# A minibinder for RNA polymerase subunit sigma-70

Our target was RNA polymerase subunit sigma-70 from Bacteroidota.

Target sequence: MIENGLKKRFLELVNQHKVIIHKISRIYGDTPEDREDLFQEILLNLWKGYPSFRGESKFSTWLYRITLNTCITLYRKKSRSPKTDSISDQHRVIPDDINIVGNGEELRLLYSAIDKLDKLEKAIIILYLEEKSYEEIAEIVGITPNHTGVKISRIREKLRKYFKNENT

Starting binder: MSLLERLREKLRTGFDVEELMDFALHNAVISALENPDEDPDEAARRMIDEIRENFEDLDEEDIEEAAEEFKRAYRRRVRRLR

Every structure and binding effect here is a model prediction, and experiments might show otherwise.

## The binder's second helix

We began with p.Glu19Leu, which loosened the predicted hold on the target. Glutamate had formed a salt bridge with target Lys23 and a hydrogen bond with Tyr111. Leucine lay against target His22 and Arg26 but could make neither bond, which probably explained the loss. We kept glutamate.

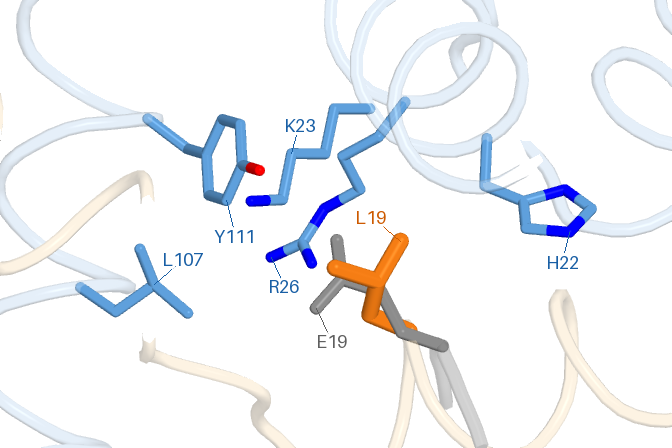
The p.Glu19Leu swap near target Lys23, Arg26 and Tyr111, with the old side chain gray, the new one orange and target residues blue. These views use one predicted model apiece and draw its polar contacts as dashes; the text goes by what most predictions agree on, which may be fewer bonds.

Next came p.Val29Leu, and scoring suggested far better binding. Valine had only grazed target Leu43, whereas leucine settled against both Leu43 and Gln40. Its extra reach apparently filled a gap beside helix 2. This became the working design.

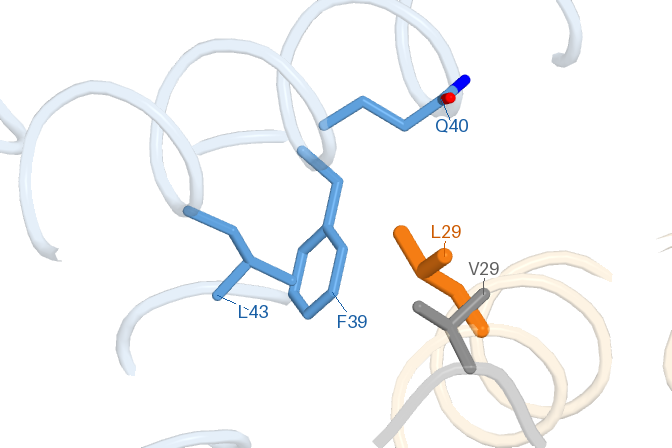
The p.Val29Leu swap beside target Phe39, Gln40 and Leu43.

## The first helix and its neighbors

Carrying p.Leu11Phe and p.Phe23Tyr, the modelled complex appeared more stable. In helix 1, phenylalanine kept leucine's contacts, including target Leu110, Tyr111 and Leu129, and added Ile20, Ile27 and Glu130. A larger ring plausibly suited this mostly hydrophobic pocket. In helix 2, tyrosine extended the contact with target His22 to Lys18 and Val19. Both swaps stayed, though we could not divide the credit.

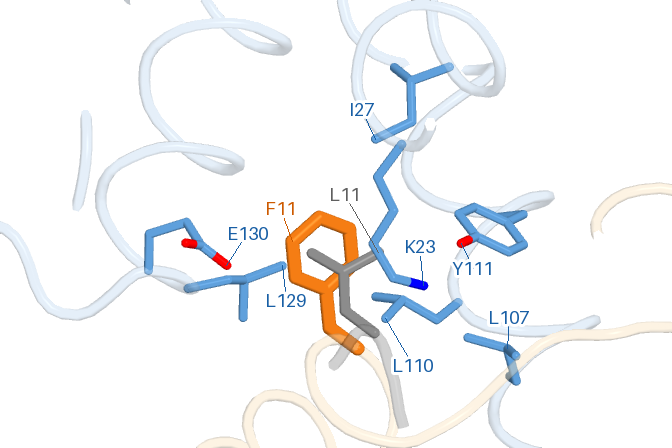
The p.Leu11Phe swap among target Ile27, Leu110, Tyr111 and Leu129.

Our calculations indicated that p.Leu7Trp, p.Asp22Glu and p.Glu34Gln together favored complex formation. Tryptophan retained target Leu110 and Phe163, reached Ala113 and hydrogen-bonded to Glu106, as befits a broad ring with a polar NH. Binder Glu22 preserved the salt bridge to target Arg35 and met Pro32, while binder Gln34 lost a hydrogen bond to target Asn15. All three entered the working design, their separate effects unknown.

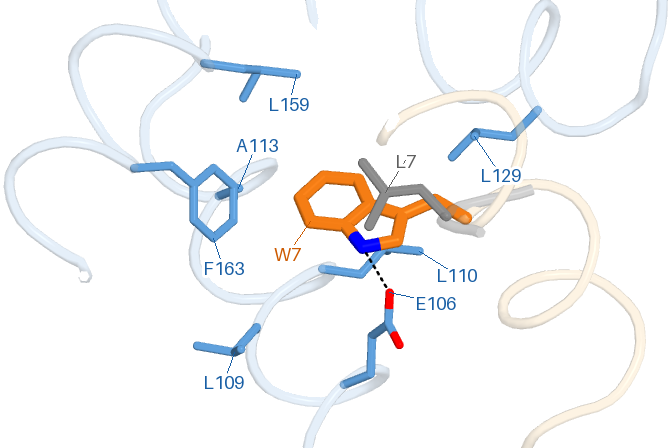
The p.Leu7Trp swap near target Glu106, Leu110, Ala113 and Phe163.

The predicted effect of p.Arg6Lys was about neutral. Arginine's salt bridge to target Glu106 disappeared, and lysine merely brushed Thr168. A new bridge between binder Glu5 and target Arg156 may have compensated. Arginine stayed.

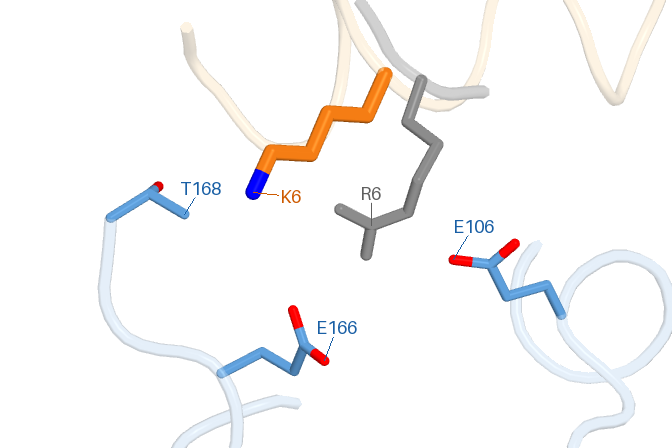
The p.Arg6Lys swap near target Glu106 and Thr168.

## The loop and its flanking helices

We scored p.Asp16Phe, p.Glu18Ile and p.Glu19Lys together, and predicted binding was far worse. The binder's loop residue Asp16, with Glu18 and Glu19 in helix 2, had paired with target Lys23, Arg26 and Arg35. Those bridges vanished and the binder shifted. Its Phe16 found target Leu107 and Leu110, and its Lys19 bridged to target Asp96 but sat near Arg26 and Arg35. Lost attraction and new repulsion probably both contributed. We discarded the set.

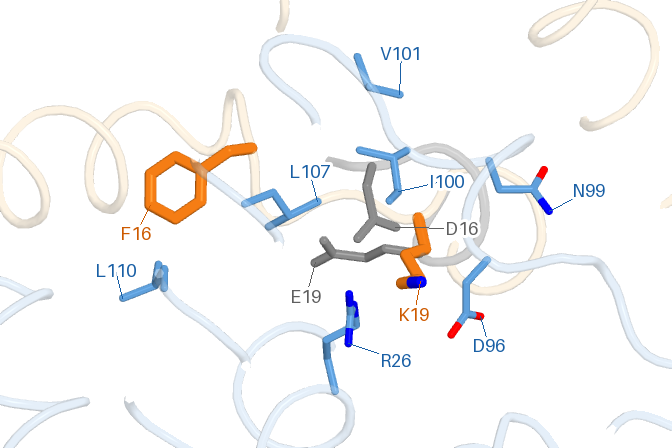
The p.Glu19Lys and p.Asp16Phe swaps near target Arg26, Asp96, Leu107 and Leu110.

With p.Leu4Phe, p.Arg8Val and p.Gln34Val, the computed hold was looser than the working design's. Binder Leu4 had rested against target Ile125 and Tyr128, and binder Arg8 had hydrogen-bonded to that tyrosine's backbone, which a valine side chain cannot do. The binder docked differently, with its Phe4 and Val8 around target Leu43 and Phe39, and its Val34 at target Leu110. That rearrangement obscured any single cause, and we kept none.

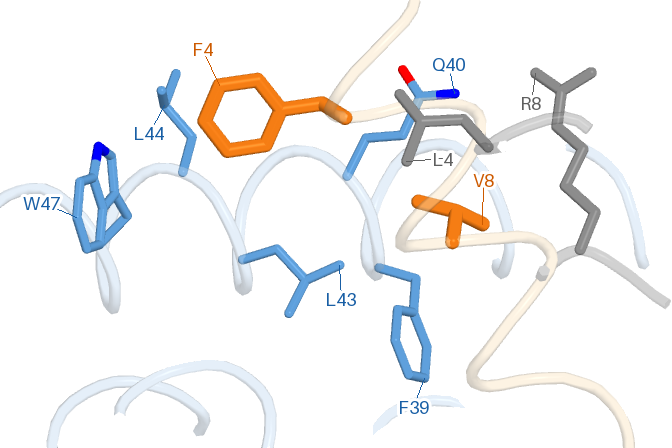
The p.Leu4Phe and p.Arg8Val swaps near target Phe39, Leu43 and Trp47, with the old binder laid onto the new pose.

Scoring p.Phe11Tyr, p.Glu19Ala and p.Gln34Tyr suggested far poorer binding, with no reliable placement of the binder. Alanine removed the charge facing target Lys23 and Arg26, and tyrosine at binder position 11 would have brought a hydroxyl into a largely nonpolar pocket. Binder Gln34 had made little contact. Without a trustworthy structure, any explanation remained conjecture. The working design stood.

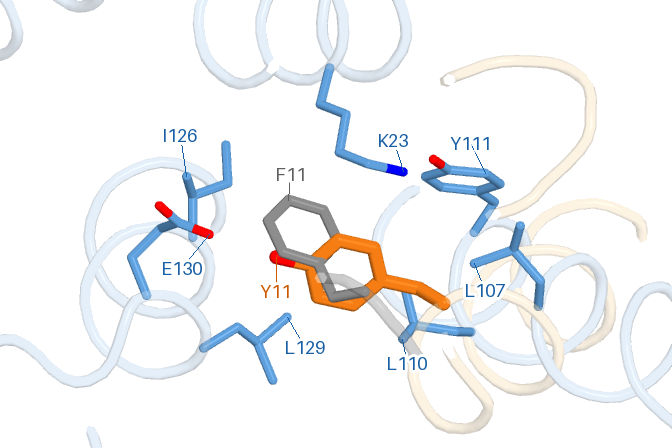
The p.Phe11Tyr swap near target Leu110, Tyr111 and Leu129, with the variant laid onto the earlier design's pose.

Carrying p.Leu4Pro, p.Asn27Ser and p.Gln34Glu, the modelled complex appeared about as stable as before. Proline gave up leucine's close fit around target Ile125 and Tyr128, serine drew away from target Lys18, and glutamate leaned on target Leu11. New contacts from binder Leu3 and Trp7 to target Arg160 may have offset the losses. We carried nothing forward.

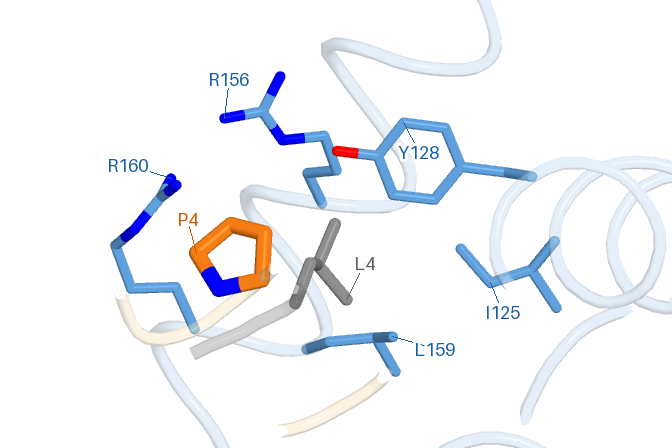
The p.Leu4Pro swap near target Ile125, Tyr128 and Arg156.

Our calculations indicated that p.Arg12Gly strongly disfavored complex formation, and they yielded no dependable pose. Arginine had only skimmed target Leu129, Glu130 and Glu131, so its contacts did not explain this. Glycine's flexibility may have unsettled the end of helix 1. We kept arginine.

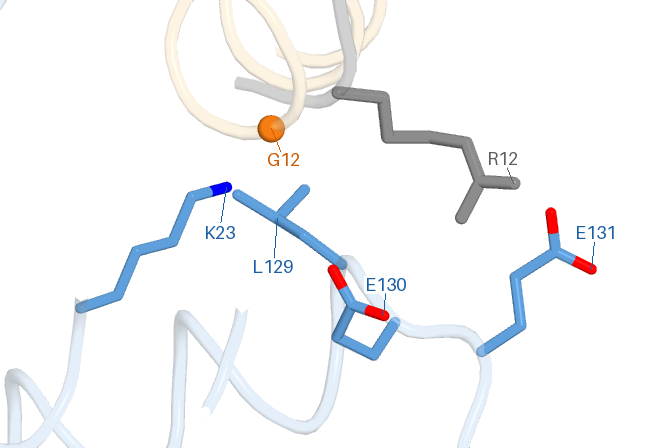
The p.Arg12Gly swap near target Leu129, Glu130 and Glu131.

The predicted effect of p.Asp16Leu with p.Asn27Thr was roughly neutral. In the loop, leucine traded the salt bridge to target Arg26 for contact with Leu107, Arg108 and Tyr111, while threonine scarcely reached target Lys18. Binder Glu22 picked up the bridge to target Arg26, perhaps making the aspartate dispensable. Neither swap was adopted.

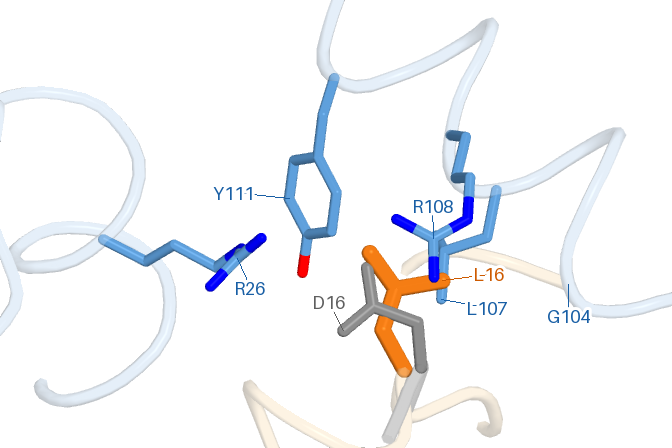
The p.Asp16Leu swap near target Arg26, Leu107 and Tyr111.

## Around the target's Lys18, Val19 and His22

We scored p.Lys10His with p.Tyr23Asn, and predicted binding was far worse. Histidine in helix 1 kept lysine's partners, target Asn103 and Glu106, though it would carry less positive charge. Asparagine kept target His22 but lost Lys18 and Val19. Losing the ring's broad surface was a plausible cause, but this step did not isolate it. Both were dropped.

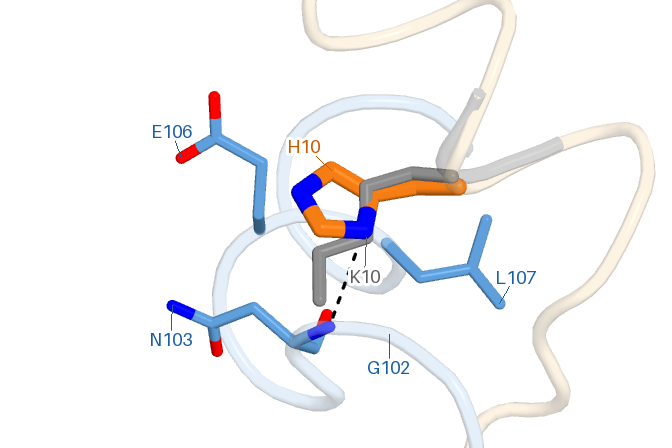
The p.Lys10His swap beside target Asn103 and Glu106.

With p.Arg12Lys, p.Glu19Gln and p.Phe55Tyr, the computed hold was far looser. The pose shifted: binder Lys12 paired with target Glu36, and the loop residue Tyr55 moved off target Val19 onto Ile100. Glutamine, similar in shape to glutamate but uncharged, lost the bridges to target Lys23 and Arg26 and bonded to the backbone of Asn15. This again hinted that the charge mattered, though other swaps were involved. We kept none.

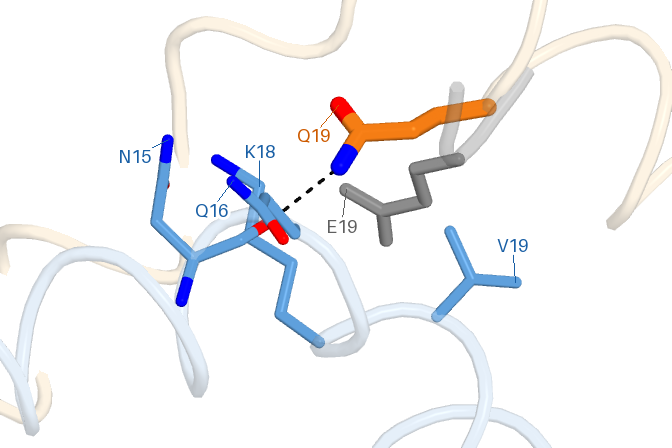
The p.Glu19Gln swap near target Asn15 and Val19, with the old binder laid onto the new pose.

Scoring p.Leu3Glu, p.Tyr23Phe and p.Gln34Tyr suggested poorer binding, in a different pose. Binder position 3 left its hydrophobic partner, target Phe163, for a salt bridge with Lys7. Binder Tyr34 took over the patch at target Leu110 and Phe163, while binder Phe23 stayed near target Val19 and His22. With so much movement, the contacts singled out no cause. The working design was unchanged.

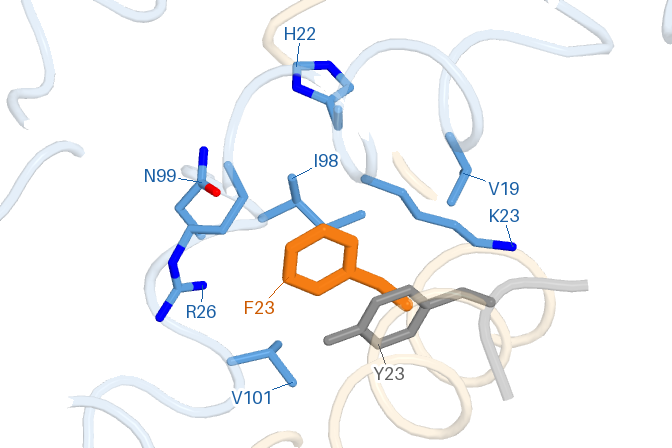
The p.Tyr23Phe swap near target Val19, His22 and Ile98, with the old binder laid onto the new pose.

Carrying p.Glu19Leu and p.Asn27Asp, the modelled complex appeared far less stable, and no credible pose emerged. Leucine again removed the charge facing target Lys23 and Arg26. Aspartate might have suited asparagine's neighbor, target Lys18, but its own effect could not be read. We discarded both.

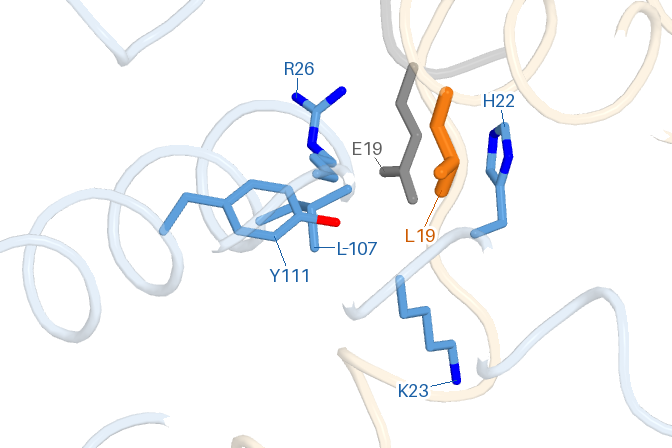
The p.Glu19Leu swap near target Lys23, Arg26 and Tyr111.

## What this target wants

The best design carried p.Leu7Trp, p.Leu11Phe, p.Asp22Glu, p.Phe23Tyr, p.Val29Leu and p.Glu34Gln. It was predicted to bind far better than the start, through a confidently modelled interface.

Final binder: MSLLERWREKFRTGFDVEELMEYALHNALISALQNPDEDPDEAARRMIDEIRENFEDLDEEDIEEAAEEFKRAYRRRVRRLR

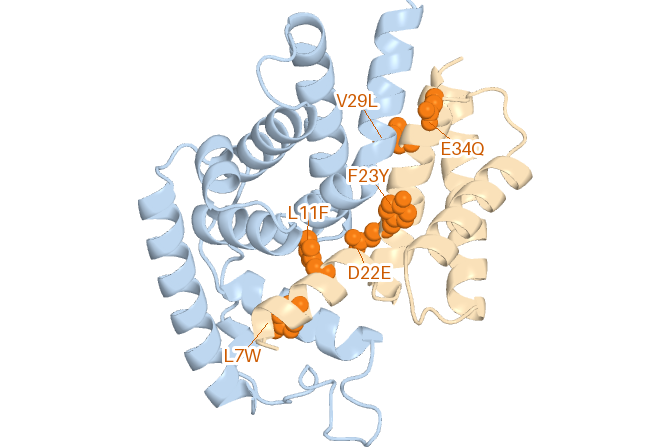
The whole final complex, with the target pale blue, the binder pale orange and side chains that differ from the start as orange spheres.

The predictions favored hydrophobic bulk at both ends of a charged center. In helix 1, binder Trp7 and Phe11 covered the surface around target Leu110, Leu129 and Phe163, although each arrived with other swaps. In helix 2, binder position 23 seemed to suit an aromatic ring against target Val19 and His22. Leucine at binder position 29, against target Phe39, Gln40 and Leu43, gave the only gain traced to a single swap.

In the center, the predictions favored acidic side chains facing target Lys23, Arg26 and Arg35, especially binder Glu19: every variant that replaced it fared worse. Binder positions 6, 16 and 27 appeared more forgiving. The calculations argued against glycine at binder position 12 and, less directly, against shrinking the ring at 23 or placing positive charge beside the target's basic patch.